Designing a minibinder against a DUF6980 domain-containing protein

The target is a DUF6980 domain-containing protein from Actinomycetes.

Target sequence: MSDQCCESMAFHLTWHCDLHEDPFDCPGALVEFIPKFQEYGLIVHDGGTSVIGIAFCPWCGSRLPDSQRDRWFEELDRRGIEPGGDDVPAEFEDDRWLQA

Starting binder sequence: RRYRLEVNLEAPRPLLPPPDAPAGGEWMNFPGYLLLDVDSEEEARRRARAAFETVRRVFGLPARLDERVRSFEIALVPLDDPPGRPVLRLALQ

In silico complex, binder last:
Amino acid sequence: MSDQCCESMAFHLTWHCDLHEDPFDCPGALVEFIPKFQEYGLIVHDGGTSVIGIAFCPWCGSRLPDSQRDRWFEELDRRGIEPGGDDVPAEFEDDRWLQA
Amino acid sequence: RRYRLEVNLEAPRPLLPPPDAPAGGEWMNFPGYLLLDVDSEEEARRRARAAFETVRRVFGLPARLDERVRSFEIALVPLDDPPGRPVLRLALQ
Repeated sequence: MSDQCCESMAFHLTWHCDLHEDPFDCPGALVEFIPKFQEYGLIVHDGGTSVIGIAFCPWCGSRLPDSQRDRWFEELDRRGIEPGGDDVPAEFEDDRWLQA
Repeated sequence: RRYRLEVNLEAPRPLLPPPDAPAGGEWMNFPGYLLLDVDSEEEARRRARAAFETVRRVFGLPARLDERVRSFEIALVPLDDPPGRPVLRLALQ
């Protein structure tokens, strides 16, 4: 069910406000996990989808997994695919690209 | 224009102790980063300030340094030529 480092992390990853479906639109949303990067990040509510990648849980202090963001970009570059383009393979939109 | 926000927080573990927890927990660094690709340095600075407030709120940091926080800084570092020196530093005082 919850495989997170602590109850606080599990709570904040699943928290959503009543007014919005997208946590980036919920001012109270604090953290997100990004499957394609395997990255935990603090949501910066600056009008976009910015997250601050973090190495340790803000609540319990446990070390979090290393982000795969650099590998994601390197793999697309090796394939000659623009990261924001229309031809990004579907498996790169979540963690499936890590299985190849 | 590409930038890296480098976040450094030095504080005891845990950061949100129970109300009656003893003082003097282990000190540790909580590093963080954000990569930015923006049209101007002014926009990068705006996003750096938003990031500073985000970390302060999530970690429950006070408005000023106290015995619970040894340091909290964000540095905005250009990644394009030449990378290295911050163009902005924000810190708790």

All structures and outcomes here are model predictions, and none comes from an experiment.

1. The first mutant changes binder Tyr33→Lys and ranks higher than the starting design. On binder strand 2, the tyrosine hydrogen bonds to target Glu39, while its backbone pairs with target Gly53. Lysine keeps the backbone bond and trades the Glu39 interaction for a salt bridge to target Asp70, which probably explains the gain. Binder Pro31 also picks up target Ala55, though binder Phe59 loses target Leu42. This mutant becomes the baseline, the design on which further changes are made.

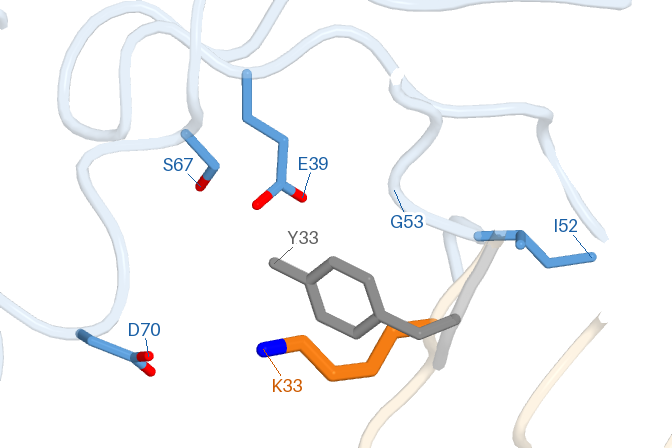
Binder Tyr33→Lys, with the old side chain in gray, the new one in orange, and target residues including Glu39, Gly53 and Asp70 in blue. Throughout, dashed lines are the polar contacts of just the one model drawn; the text follows the consensus of the predictions, so the two can differ.

2. Leu34→Gly is predicted to destabilize the complex, so the baseline stays. The strand 2 leucine rests against target Ser50 and Ile52, whereas glycine only grazes target Val51 and Ile52. Some contacts appear elsewhere, including binder Val7 with target Ile52, but they apparently do not make up for the missing side chain in this mutant.

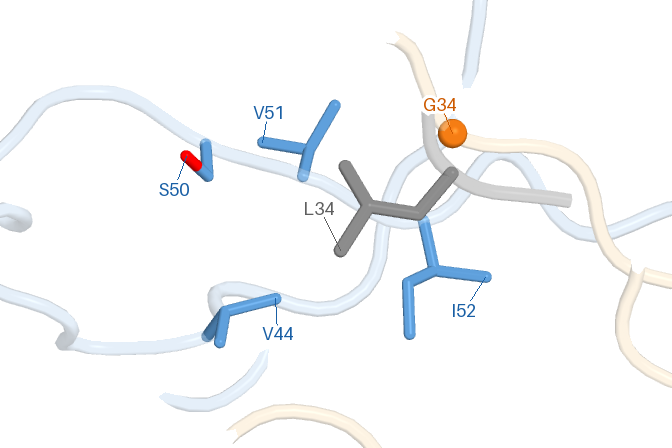
Binder Leu34→Gly beside target Val44, Ser50, Val51 and Ile52.

3. With Pro31→Met, the design ranks far lower, and the change is dropped. Proline sits in strand 2 against target Ala55 and Phe56. The mutant cannot be placed reliably on the target, so there are no new contacts to read. A compact, rigid ring may fit this surface and shape the strand in a way that flexible methionine cannot.

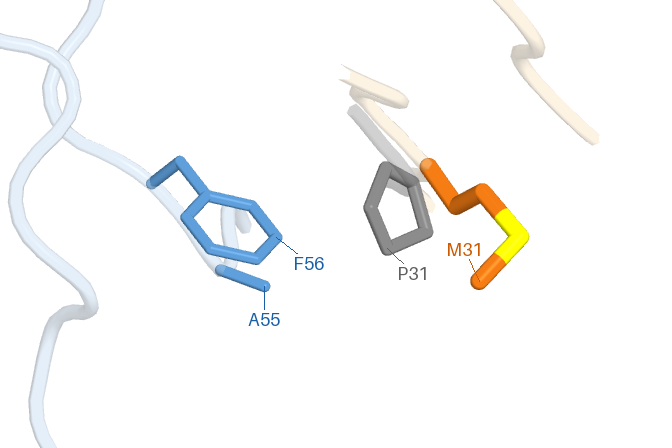
Binder Pro31→Met with target Ala55 and Phe56.

4. Leu34→Phe and Thr54→Tyr together are predicted to destabilize the complex greatly, and neither is kept. In the baseline, binder Leu34 meets target Ser50 and Ile52, and Thr54 on binder helix 1 meets target Val44. No dependable binding arrangement emerges for the mutant. The aromatic rings may crowd the interface, but either change could be responsible.

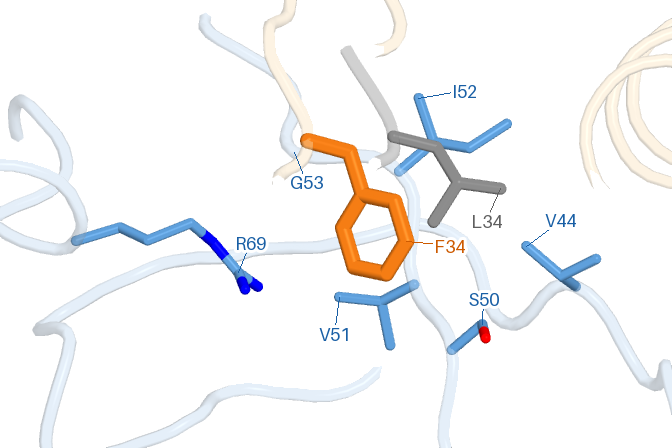
Binder Leu34→Phe among target residues including Ser50, Ile52 and Arg69.

5. Arg57→Leu leaves the ranking about the same, and the baseline keeps arginine. This helix 1 residue only brushes target Pro27, Leu30 and His45, and leucine makes no lasting contact. Binder Arg13 gains a hydrogen bond to the backbone of target Gly61 without evident benefit. Position 57 seems too peripheral for this swap to matter.

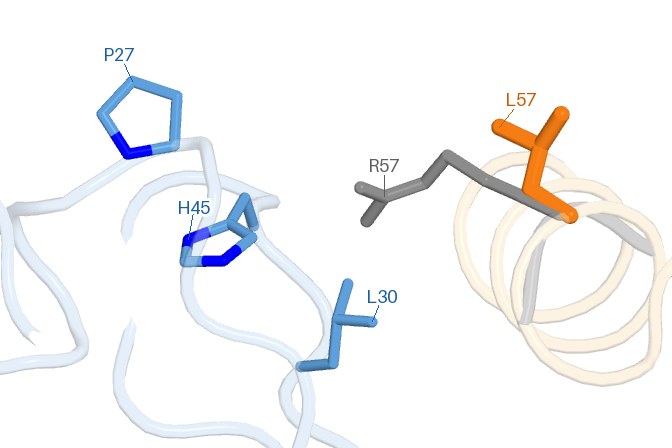
Binder Arg57→Leu near target Pro27, Leu30 and His45.

6. The mutant combining Leu16→Ala and Ala50→Gly ranks lower and is set aside. In the binder loop, alanine actually settles against target Trp59, which leucine only skims. In helix 1, glycine gives up alanine's faint contact with target Val44 and Asp46, and binder Arg46 loses its hydrogen bond to the backbone of target Asp46. Glycine may loosen the helix, although the two changes are not tested separately.

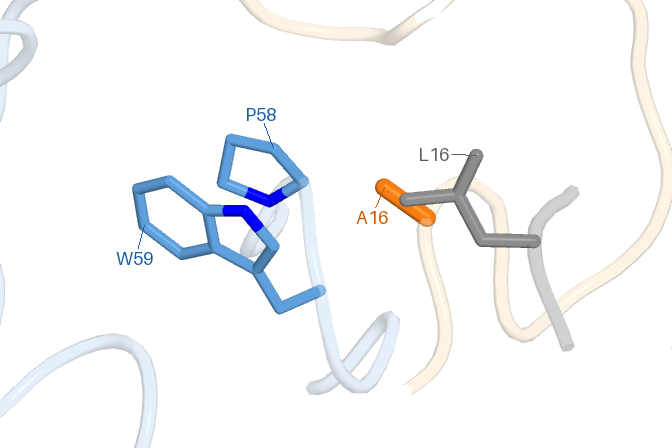
Binder Leu16→Ala next to target Pro58 and Trp59.

7. Ala11→Met is predicted to stabilize the complex and joins Lys33 in the baseline. Neither side chain at this strand 1 position stays in contact with the target, so the contacts do not explain the gain. Methionine might improve the binder's own packing, but that is a guess.

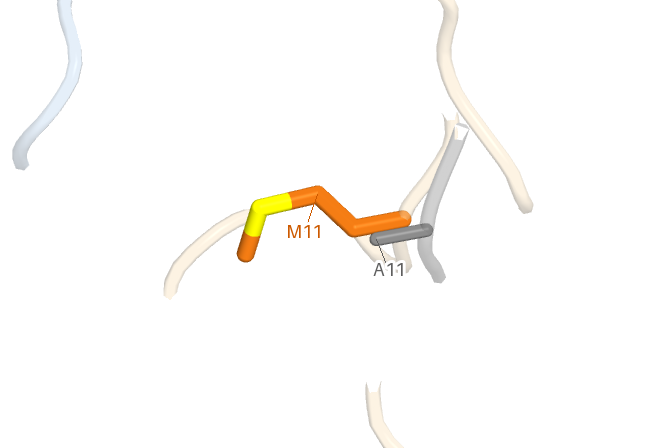
Binder Ala11→Met, with no target residue close enough to draw.

8. Pairing Arg46→Tyr with Ala51→Val puts the mutant far lower in the ranking, and both changes are discarded. On binder helix 1, Arg46 hydrogen bonds to the backbone of target Asp46, and Ala51 lies against target Ile52. The mutant has no trustworthy docked structure. Tyrosine may fail to reproduce the hydrogen bond, or branched valine may need more room than is available.

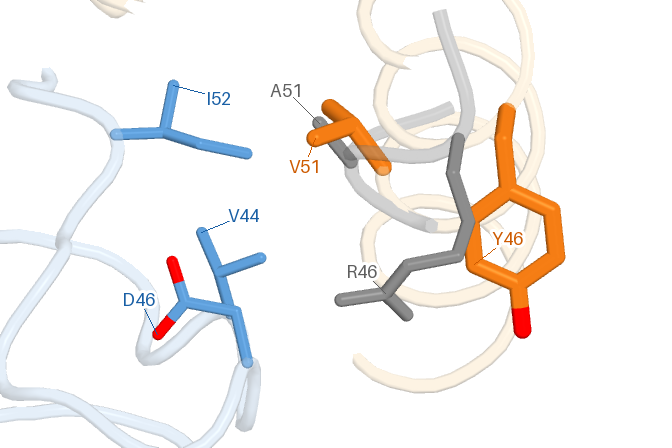
Binder Arg46→Tyr and Ala51→Val with target Val44, Asp46 and Ile52.

9. Phe59→Ala is predicted to destabilize the complex severely, so phenylalanine stays. Its ring extends from helix 1 to target Pro58, and without it the binder's position on the target becomes uncertain. Aromatic rings often stack well on proline, and this one may also support the binder's core. A methyl group would do little of either job.

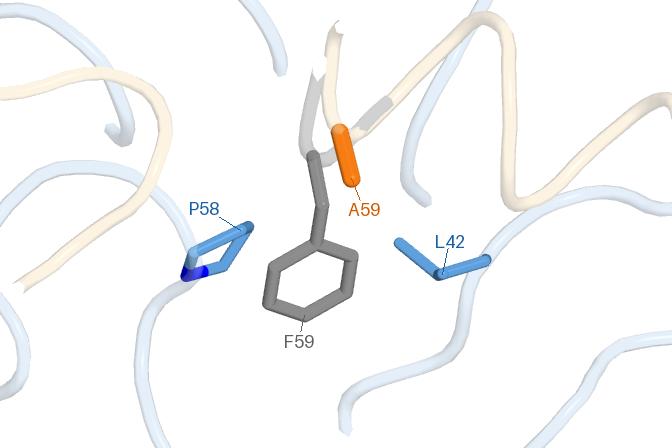
Binder Phe59→Ala beside target Leu42 and Pro58.

10. Leu34→Gly combined with Leu35→Asp ranks higher, and both changes enter the baseline. Glycine again gives up leucine's snug fit against target Ser50 and Ile52. Next along strand 2, however, aspartate turns a glancing contact with target Arg69 into a salt bridge and also meets target Phe73. Binder strand 1 gains contacts too: Arg2 reaches target Phe73, Arg4 forms a salt bridge with target Asp70, and Leu5 meets target Ile52. Since Gly34 alone ranks lower in mutant 2, the benefit probably comes from Asp35 or from the pair acting together, perhaps with glycine letting the strand adjust.

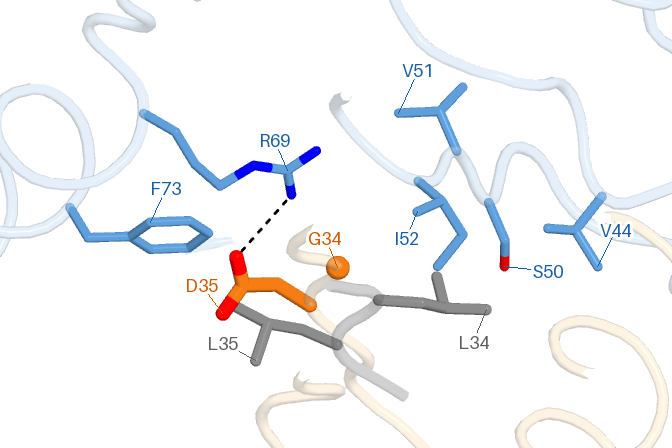
Binder Leu34→Gly and Leu35→Asp with target residues including Ser50, Ile52, Arg69 and Phe73.

11. A mutant carrying Arg13→Ser and Thr54→Ile ranks far lower and is not carried forward. In the binder loop, Arg13 hydrogen bonds to the backbone of target Cys60, while serine makes no persistent contact. Isoleucine still meets target Val44, as threonine does. Elsewhere, binder Arg2, Leu16 and Lys33 lose contacts with target Phe73, Cys60 and Arg69, respectively. Losing the arginine is the more visible suspect, but Ile54 cannot be cleared.

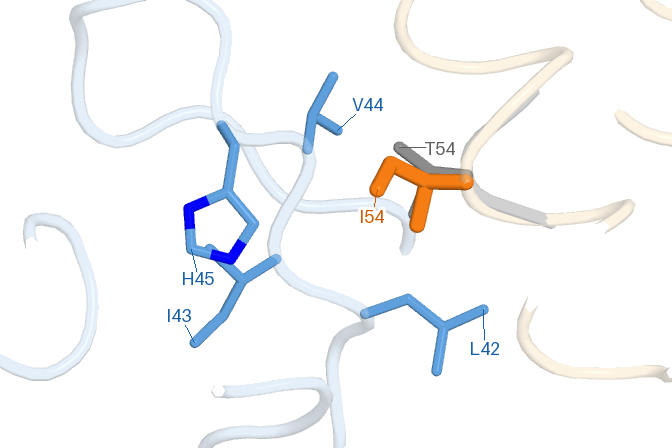
Binder Thr54→Ile with target Leu42, Ile43, Val44 and His45.

12. Asp35→Val is predicted to destabilize the complex, leaving the baseline as it is. Valine keeps neither the salt bridge to target Arg69 nor the contact with target Phe73. Binder Arg2 also lets go of target Phe73, binder Arg4 of target Asp70, and binder Lys33 of target Arg69. This single change supports the idea that aspartate helps organize the surrounding charged network better than a hydrophobic residue does.

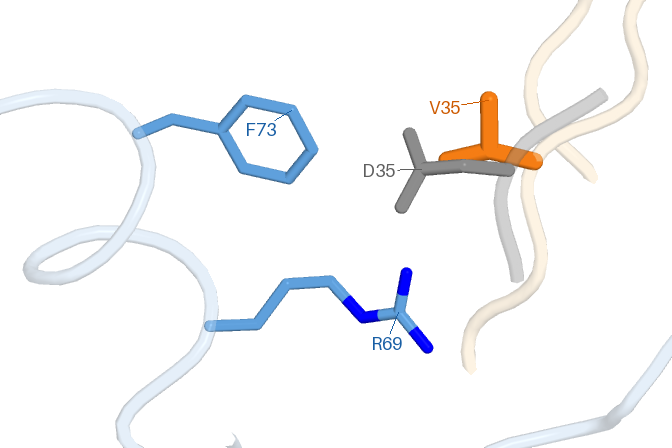
Binder Asp35→Val facing target Arg69 and Phe73.

13. Together, Arg4→Val and Arg47→Lys rank lower, and both arginines are retained. Valine removes the salt bridge from strand 1 to target Asp70, whereas lysine preserves the one from helix 1 to target Asp46. That points toward position 4, but binder Arg46 also loses its hydrogen bond to target Asp46, so the neighboring lysine may share the blame.

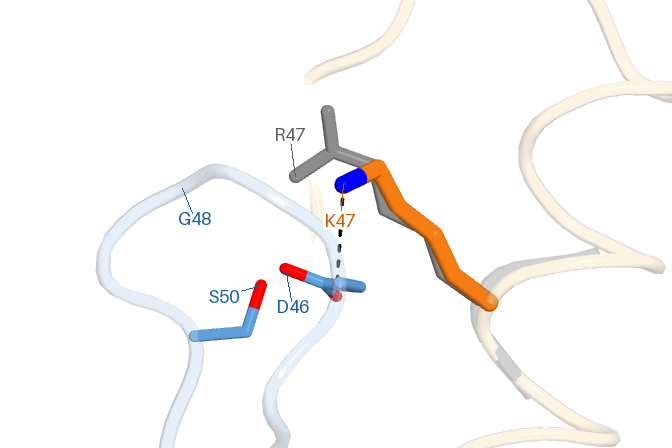
Binder Arg47→Lys near target Asp46, Gly48 and Ser50.

14. Pro17→Ile with Leu36→Ile is predicted to destabilize the complex by a large margin, and the pair is dropped. Binder loop position 17 has no regular target contact before or after, and position 36 on strand 2 loses only a light touch on target Ser50. Farther away, binder Arg2 loses target Phe73 and binder Arg47 its salt bridge to target Asp46. The local contacts do not explain so large a fall, which may reflect an altered binder shape.

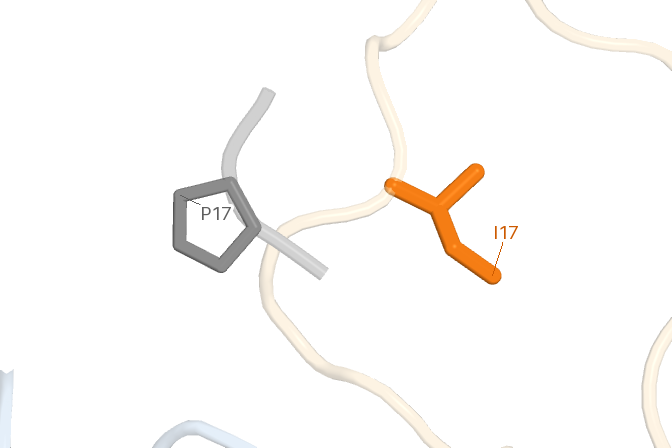
Binder Pro17→Ile, with the old binder overlaid on the new pose and no target residue near enough to draw.

15. After Asp20→Ser, the ranking is essentially unchanged, and the baseline keeps aspartate. Neither residue engages the target steadily from this loop position, so the charge probably matters little to the interface.

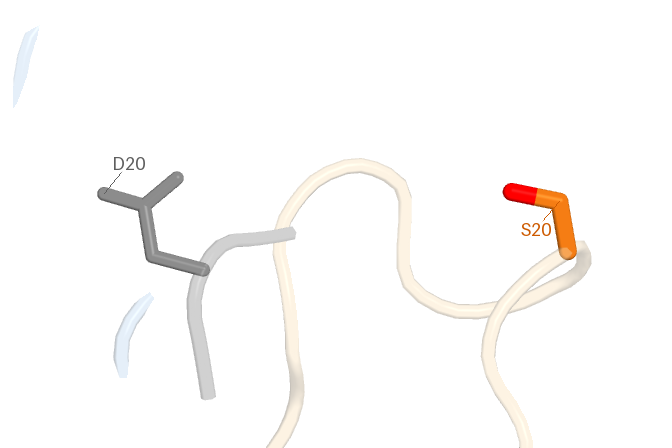
Binder Asp20→Ser, with the old binder overlaid on the new pose and no target residue within drawing range.

16. The Arg2→Lys mutant ranks lower and is not adopted. On strand 1, arginine lies against target Phe73, whereas lysine forms a salt bridge with target Glu82 instead. Binder Leu16 also loses target Cys60. Arginine's flat guanidinium group suits an aromatic face, and that contact may be worth more here than the new charge pair.

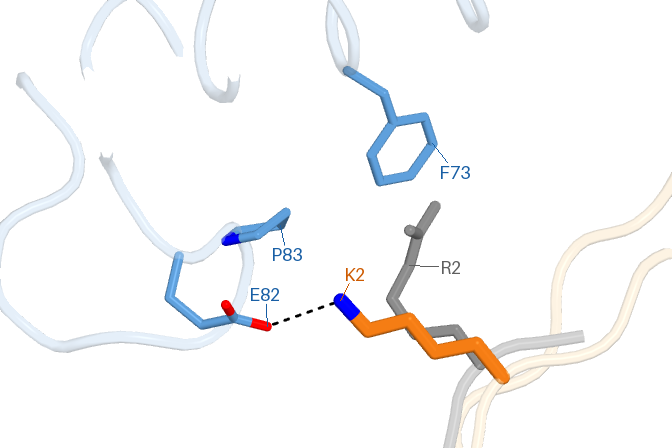
Binder Arg2→Lys with target Phe73, Glu82 and Pro83.

17. Met28→Ile is predicted to destabilize the complex, so methionine remains. Both side chains reach target Phe56 from strand 2. Binder Phe59 regains target Leu42, but binder Leu16 and Val55 lose target Cys60 and Ile52, respectively. The branched isoleucine may shift how the binder sits, even though the local contact survives.

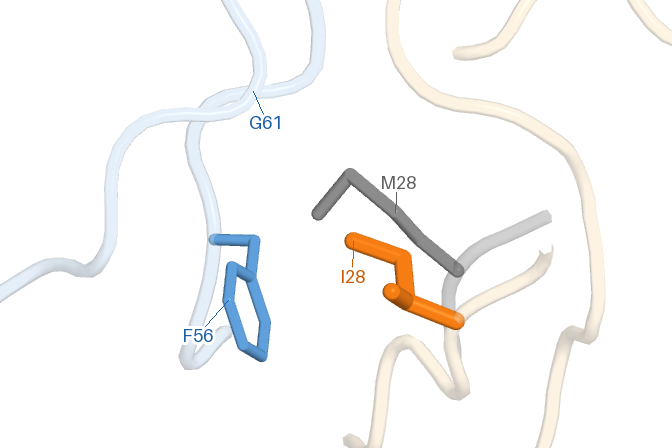
Binder Met28→Ile beside target Phe56 and Gly61.

The best design overall is mutant 10, which carries Ala11→Met, Tyr33→Lys, Leu34→Gly and Leu35→Asp. It ranks far higher than the starting design, and its interface is predicted with confidence.

Final binder sequence: RRYRLEVNLEMPRPLLPPPDAPAGGEWMNFPGKGDLDVDSEEEARRRARAAFETVRRVFGLPARLDERVRSFEIALVPLDDPPGRPVLRLALQ

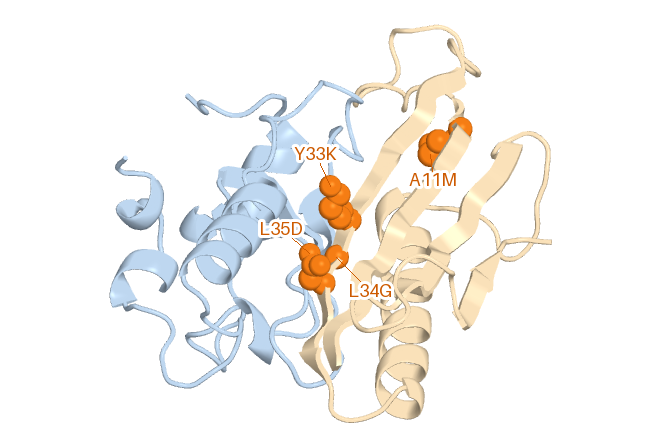
The whole final complex, with the target in pale blue, the binder in pale orange, and side chains that differ from the start as orange spheres.

Around target Arg69, Asp70 and Phe73, the predictions favor complementary charges. Binder Lys33 and Arg4 pair with target Asp70, binder Asp35 pairs with target Arg69, and arginine is preferred to lysine at binder position 2, against target Phe73. The backbone of binder residue 33 also hydrogen bonds to target Gly53. Glycine at binder position 34 is favored only as part of the pair with Asp35, and Met11 helps without a steady target contact.

The favored design also covers the target's nonpolar surface. Binder Met28, Phe30 and Pro31 gather around target Phe56, and binder Val58 and Phe59 meet target Pro58, with the aromatic ring at 59 strongly preferred to alanine. Binder Leu5, Val7, Ala51 and Val55 cover target Ile52, while binder Thr54 meets target Val44. Further arginines add polar links: binder Arg13 to the backbone of target Cys60, and binder Arg46 and Arg47 to target Asp46.

In the binder, the predictions argue against methionine at 31, alanine at 59, valine at 35 and isoleucine at 28. They also suggest caution with larger residues at 51 and 54, glycine at 50, isoleucine at 17 and 36, and removing Arg4, Arg13 or Arg46, although that evidence comes only from paired changes.